A binder for this site on the DUF4907 domain-containing protein from an unclassified Kaistella faced a mixed chemical problem. The surface combined aromatic side chains, a stretch of strand rich in glycine and threonine, and several acidic residues, so packing, hydrogen bonding and charge all had to be reconciled.

Target sequence: MKKILIITTIFLTVINCKKSENSENQISENEKNILLKKIGAEIIKPAFGGKIFGNLIVLQRNPSEIYVWTTLQEFYGENNVELGTGTSLPLRINLNGNPITEDNIVNIEKPGDGSLYGEDIKKLFPENLHKKIENLPSSKVLMQMTEDVKNHPIK

Starting nanobody (VHH): QVQLVESGGGLVQAGDSLRLACAASGITSRILLMGWFRQAPGKEREYIARIDVGDGKTYYADSVKGRYTISRDNAKNTAYLQMNSLKPEDTANYYCAALLDLSTGGIYLLKAYWGQGTQVTVSS

Folding the sequences together gives this model.
Amino acid sequence: MKKILIITTIFLTVINCKKSENSENQISENEKNILLKKIGAEIIKPAFGGKIFGNLIVLQRNPSEIYVWTTLQEFYGENNVELGTGTSLPLRINLNGNPITEDNIVNIEKPGDGSLYGEDIKKLFPENLHKKIENLPSSKVLMQMTEDVKNHPIK
Amino acid sequence: QVQLVESGGGLVQAGDSLRLACAASGITSRILLMGWFRQAPGKEREYIARIDVGDGKTYYADSVKGRYTISRDNAKNTAYLQMNSLKPEDTANYYCAALLDLSTGGIYLLKAYWGQGTQVTVSS
Repeated sequence: MKKILIITTIFLTVINCKKSENSENQISENEKNILLKKIGAEIIKPAFGGKIFGNLIVLQRNPSEIYVWTTLQEFYGENNVELGTGTSLPLRINLNGNPITEDNIVNIEKPGDGSLYGEDIKKLFPENLHKKIENLPSSKVLMQMTEDVKNHPIK
Repeated sequence: QVQLVESGGGLVQAGDSLRLACAASGITSRILLMGWFRQAPGKEREYIARIDVGDGKTYYADSVKGRYTISRDNAKNTAYLQMNSLKPEDTANYYCAALLDLSTGGIYLLKAYWGQGTQVTVSS
């Protein structure tokens, strides 16, 4: 029964660690929304008549690309509580400008599913991110990302 | 390999009924839901019906409510769409979809698979 009490304690700890390395310091809220709209349009399809929600964490930002971990989820049904299509994975997003705008997102690259995933991580992401990518999808982190996604409709 | 195969399409007259079937094969993971959508030439895809595998809950688009019924046969991994009181505006390619839980090793993936479609043409 891992629920609200554990999440509260972890939020306090994560907030302190998150400030020095994470998405809020590396992109503006407007840049985040622009990225999420593009990611949502390209990476996931609402197969069951639902709405797409999404969130992301910045792994690393360079002048010509940004690396993120995104979680995208279709919700459908009354009050958007039924799960549709969904995914949580790292992405490489190539850029040709700063700040991030719709016009300067060049393309989005994602690793393949299943047996292609490990090979594609090596191809798409710099070596200094490989350990971070390997460790980020713990069951707790994945659960928190899923719970937070409902607060971020992609518009 | 997961495959969805639709059958039961054809040419019918306005007012007729038709029953579509969608057989899922190559299933090695849990199916969470099955559904139907349609697309007429030059139009956007319209999601029309779905059924939750777990509790049997159904959803219908307003355009087909009261005329279409979705059902499933768990033993065969097959969903059915009963279409009654067909109208010329129901003319479209009908595609089925299944949502599978492919999550493994901390990687989250709920993936939809689609069939090739079956044509339904309703003459006036």

All structures were modeled rather than measured, so every effect on binding is a prediction. Numbering runs sequentially along each chain and follows no antibody scheme. Each variant was built on the best design to that point, called the baseline.

## Variant 1: position 33

Carrying L33W in CDR1, the modeled complex appeared far more stable than the starting one. Like the leucine, Trp33 packed against target Phe48 and Tyr76, but it also hydrogen-bonded to the backbone of target Leu83. The indole probably helped by combining a broad nonpolar face with a donor. Nearby contacts shifted too: binder Leu99 traded target Thr85 for Leu83, and binder Asp52 no longer sat close to the like-charged target Glu82. This became the baseline.

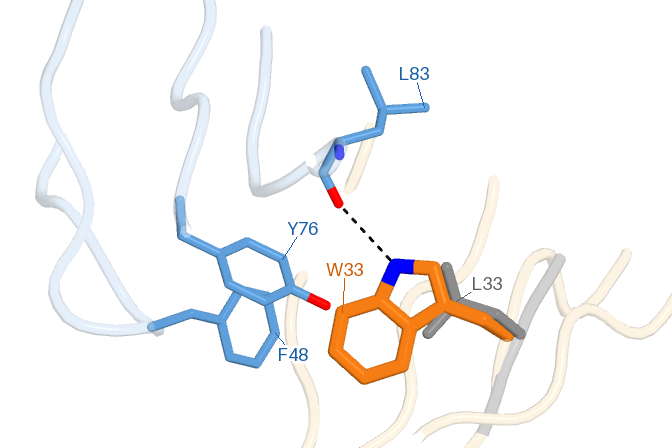
L33W beside target Phe48, Tyr76 and Leu83, with the old binder laid onto the new pose, the old side chain gray, the new one orange and target residues blue. These views use one predicted model apiece and draw its polar contacts as dashes; a bond that most other predictions lack is treated as absent in the text.

## Variant 2: position 50

For the R50Q variant, predicted affinity declined. Arg50 in CDR2 had formed a salt bridge with target Glu82, whereas glutamine hydrogen-bonded to target Tyr76. A neutral hydrogen bond was apparently a poor exchange for the charge pair, and Arg50 stayed.

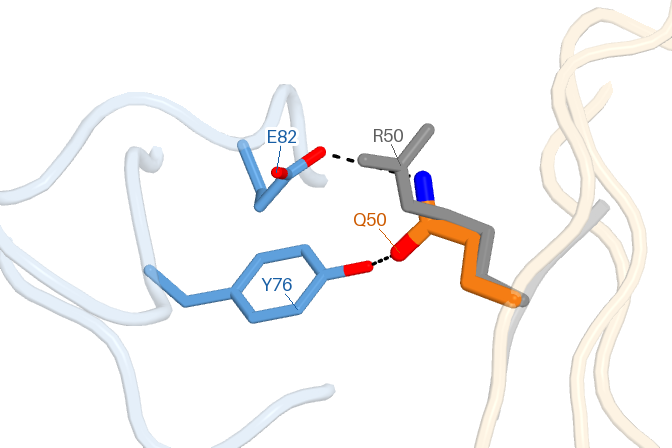
R50Q with target Tyr76 and Glu82.

## Variant 3: positions 30 and 109

The variant with R30P and L109D was predicted to bind more strongly. Position 30 in CDR1 made no steady target contact as either residue. In CDR3, Leu109 had grazed target Gly86, Thr87 and Asp113, and aspartate grazed only Gly86. These contacts did not explain the gain, and neither substitution was tested alone. Both were kept.

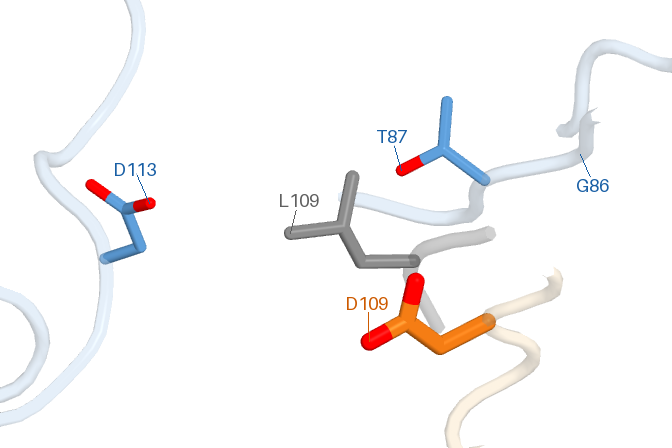
L109D with target Gly86, Thr87 and Asp113.

## Variant 4: position 108

With Y108Q in CDR3, the complex appeared more stable in the model. Tyrosine had hydrogen-bonded to target Gln73 and packed against Gly86, Thr87, Ser88 and Lys150. Glutamine kept the Thr87 and Ser88 packing and the backbone pairing with Ser88, and its backbone gained a hydrogen bond to Thr87. Binder Leu110 also began packing on target Gly86. The slimmer side chain may have let the loop settle against the strand. Gln108 joined the baseline.

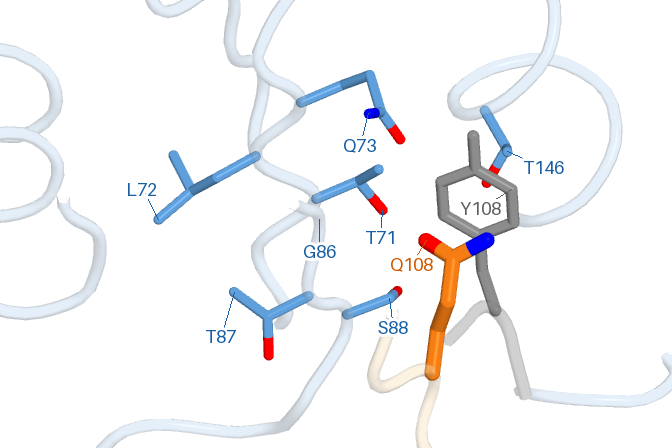
Y108Q with target residues including Gln73, Gly86, Thr87 and Ser88.

## Variant 5: positions 50, 106 and 107

For the combination of R50N, G106M and I107H, computed affinity fell sharply. Asn50 lost the salt bridge and only brushed target Glu82 and Tyr76. In CDR3, Met106 gained packing and a backbone hydrogen bond with target Tyr117, while His107 packed on target Leu89 and Tyr117 as isoleucine had. Losing the charge pair plausibly contributed, as with R50Q, though the effects could not be separated. The baseline stood.

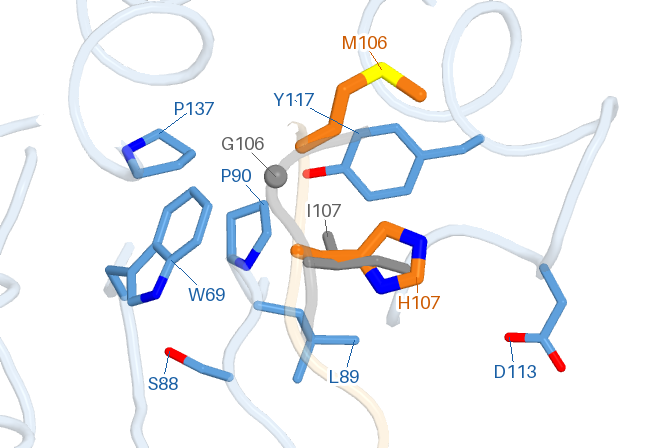
I107H and G106M with target residues including Trp69, Leu89, Tyr117 and Pro137.

## Variant 6: position 99

The L99I variant probably bound far less strongly, according to the model. Leu99 in CDR3 had packed on target Leu83 and Gly84. Isoleucine kept Gly84 and reached Phe48 and Thr85, but lost Leu83. Since the two are isomers, shape seemed to matter more than hydrophobicity here. Leucine was retained.

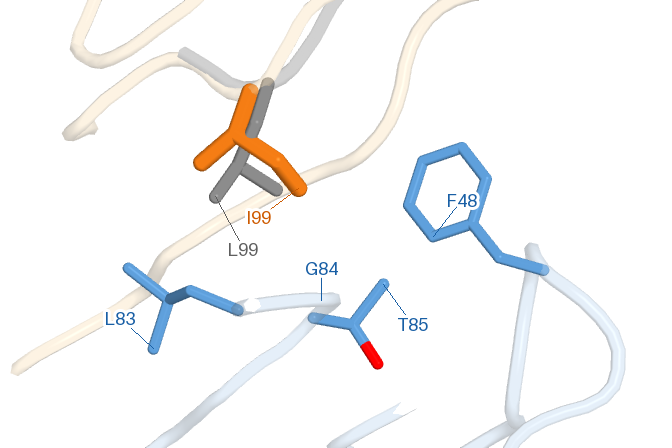
L99I with target Phe48, Leu83, Gly84 and Thr85.

## Variant 7: positions 99 and 110

Carrying L99Y and L110N, the complex was predicted to be far less stable, and no reliable binding mode emerged. Both CDR3 leucines had packed on target Leu83, with Leu110 also covering Thr85 and Gly86. A bulky ring and a polar amide together may have disrupted that nonpolar cluster. Neither was adopted.

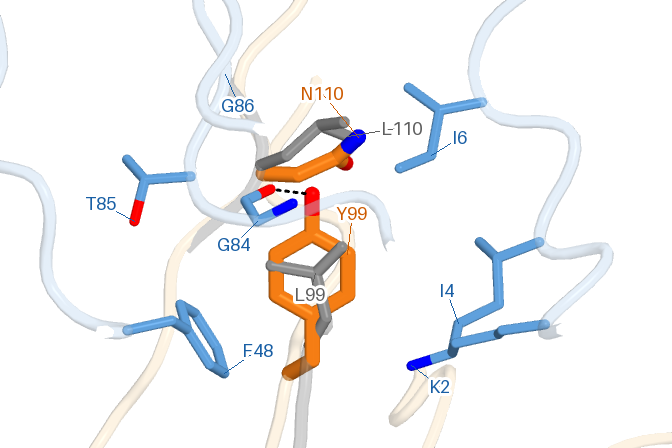
L99Y and L110N with target residues including Phe48, Gly84, Thr85 and Gly86.

## Variant 8: position 110

For the L110I variant, modeled affinity dropped steeply. Isoleucine kept the backbone hydrogen bond and packing with target Gly86 but lost Leu83 and Thr85. Binder Leu99 lost its hold on Leu83 as well, suggesting that the two leucines supported each other. The baseline was unchanged.

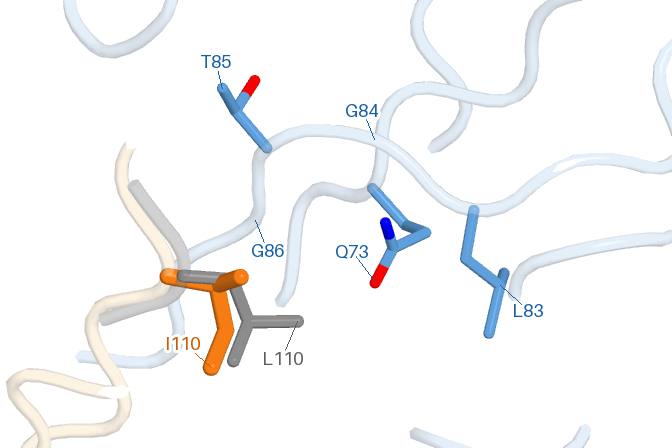
L110I with target Gln73 and the strand from Leu83 to Gly86.

## Variant 9: position 110

With L110N alone, the nanobody was expected to bind less strongly. The same packing disappeared as with isoleucine and the Gly86 contacts survived, while binder Thr104 gained a hydrogen bond to the backbone of target Gly114. Both replacements apparently lacked leucine's fit against Leu83 and Thr85. The milder loss here hinted that isoleucine's branching beside the backbone carried an extra cost. Leu110 stayed.

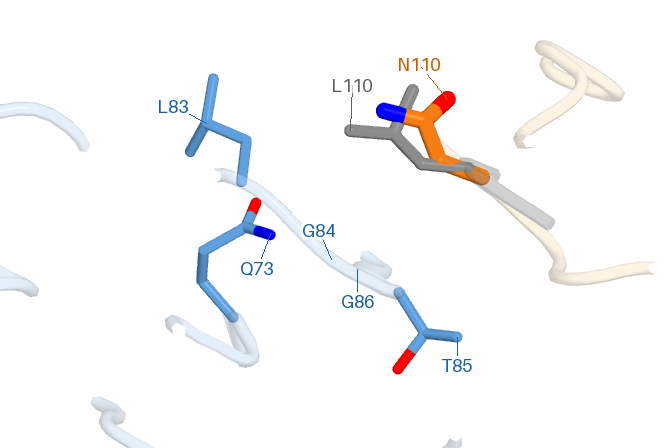
L110N with target Gln73 and the strand from Leu83 to Gly86.

## Variant 10: position 106

Carrying G106I, the modeled complex appeared less stable than the baseline. Glycine had lightly touched target Trp69 and Pro137, whereas isoleucine packed on Tyr117. The added contact did not explain the decline; the loop may have needed glycine's backbone freedom. Gly106 was kept.

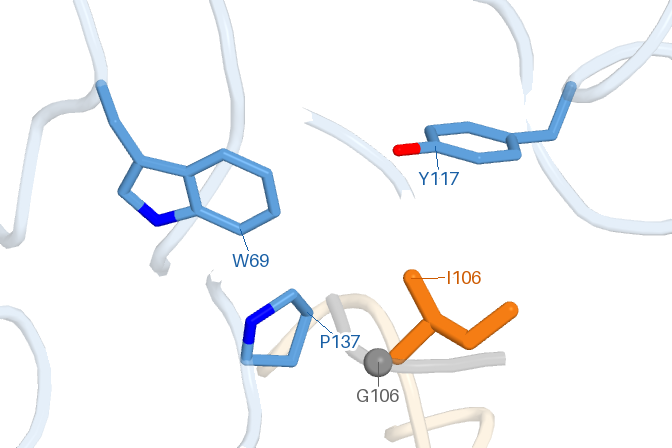
G106I with target Trp69, Tyr117 and Pro137.

## Variant 11: positions 59, 102 and 111

For the variant combining Y59R, L102V and K111R, predicted affinity improved. Tyr59 in CDR2 had only skimmed target Glu82, but arginine formed a salt bridge with it. In CDR3, Arg111 similarly turned a marginal contact with target Asp113 into a salt bridge, while position 102 still made no steady contact. Binder Arg50 added packing on Glu82, Ile107 reached Asp113, and Thr104 hydrogen-bonded to the target's Gly114 backbone. Better charge pairing was a likely explanation, although no substitution was isolated. All three entered the baseline.

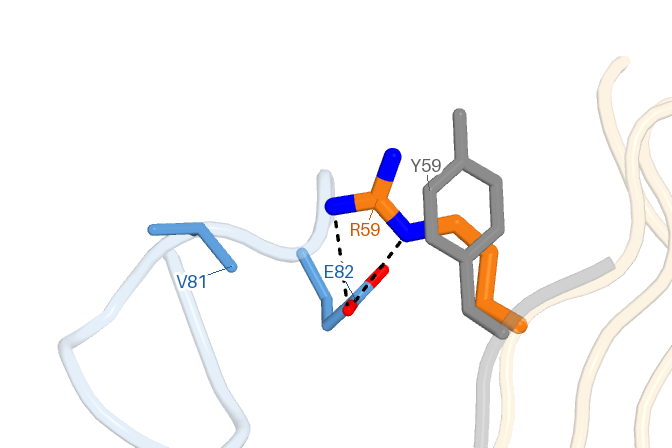
Y59R with target Val81 and Glu82.

## Variant 12: positions 59, 97 and 112

The variant with R59K, A97R and A112P was predicted to bind far less strongly, and its placement was uncertain. Arg59 had paired with target Glu82, and both CDR3 alanines had lain by target Phe48, Ala112 packing on it and Ala97 only grazing it. Lysine preserved the charge, so crowding near Phe48 or a distorted loop seemed plausible, though unproven. None was kept.

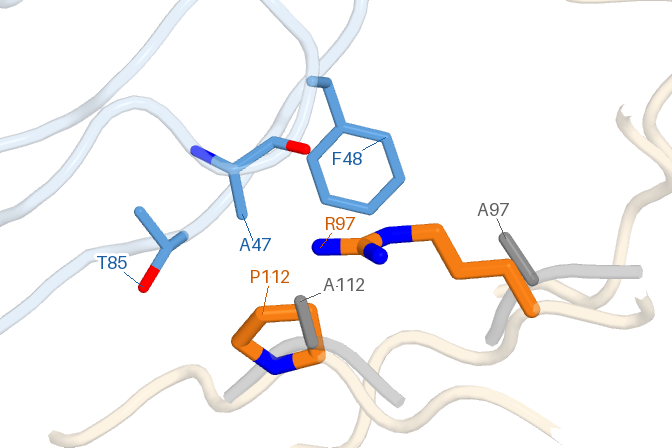
A112P and A97R with target Ala47, Phe48 and Thr85.

## Variant 13: positions 59 and 99

With R59S and L99P, the complex appeared far less stable, and modeling gave no dependable pose. Serine could not replace Arg59's salt bridge to target Glu82. Proline removed the leucine that had packed on target Leu83 and Gly84, and would also restrict the backbone. Either could have been responsible, and the baseline stood.

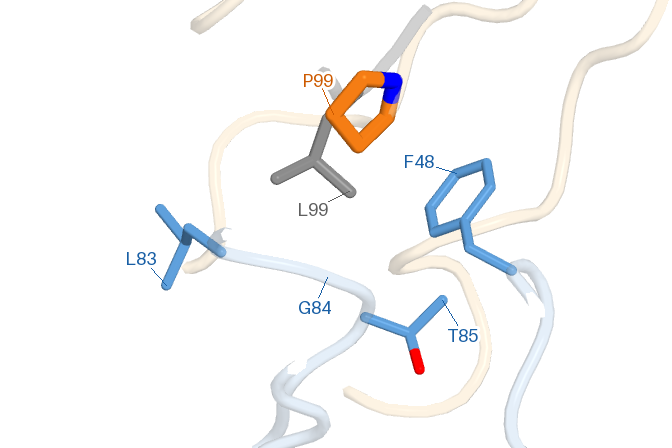
L99P with target Phe48, Leu83, Gly84 and Thr85, the variant laid onto the earlier design's pose.

## Variant 14: positions 33, 98 and 111

For W33S, A98K and R111F together, computed affinity declined greatly, with no trustworthy docked structure. The substitutions removed the indole that had engaged target Phe48, Tyr76 and Leu83, put a charge where CDR3 had brushed Phe48, and eliminated the partner of target Asp113. Any of these might have hurt, and all were discarded.

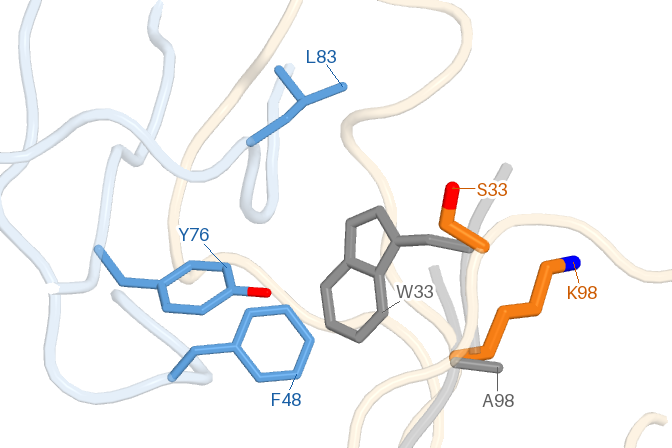
W33S and A98K with target Phe48, Tyr76 and Leu83, the variant laid onto the earlier design's pose.

## Variant 15: positions 32, 104 and 110

The variant with L32M, T104F and L110V probably bound far less strongly, by the model's estimate. Met32 in CDR1 lost a faint contact with target Leu83, and Phe104 packed on target Gly114 instead of hydrogen-bonding to it. Val110 kept only the backbone bond to target Gly86. Binder Trp33 and Leu99 also lost their Leu83 contacts. The pattern resembled L110I, pointing to valine without isolating it. The baseline was retained.

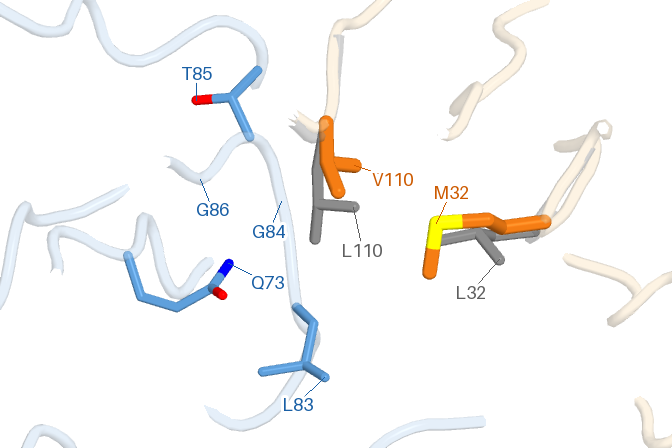
L110V and L32M with target Gln73 and the strand from Leu83 to Gly86.

## What the predictions favored

The best design was variant 11, carrying R30P, L33W, Y59R, L102V, Y108Q, L109D and K111R. Its interface was modeled confidently, and it was predicted to bind far better than the starting nanobody.

Final sequence: QVQLVESGGGLVQAGDSLRLACAASGITSPILWMGWFRQAPGKEREYIARIDVGDGKTRYADSVKGRYTISRDNAKNTAYLQMNSLKPEDTANYYCAALLDVSTGGIQDLRAYWGQGTQVTVSS

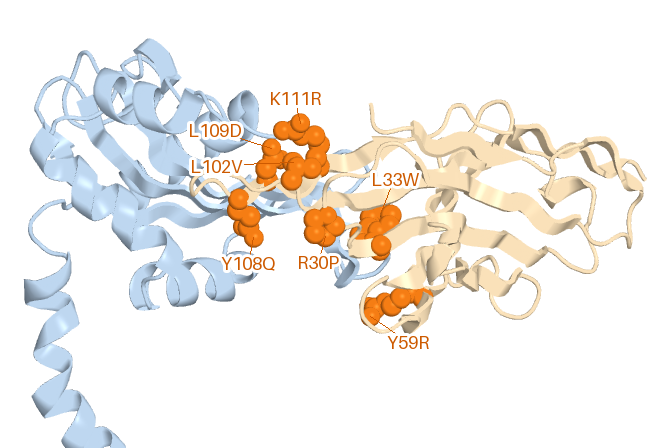
The whole final complex, with the target pale blue, the binder pale orange and side chains that differ from the start as orange spheres.

The predictions favored a closely fitted nonpolar core around target Phe48, Tyr76 and Leu83. On the binder, that meant tryptophan at 33 for packing and hydrogen bonding, and leucine at both 99 and 110, supported by framework Phe37, Tyr47 and Trp114. Binder positions 108 and 110 paired backbone to backbone with target Ser88 and Gly86, and glutamine was preferred to tyrosine at 108.

Around that core, the models favored positive charge: arginines at binder 50 and 59 for target Glu82, and at 111 for target Asp113, although only position 50 was tested alone. Binder Asp62 and Asp109 remained near the like-charged target Glu78 and Asp113, respectively, at unknown cost. The predictions argued against neutralizing position 50, adding bulk at 106, and replacing either core leucine, even with isoleucine.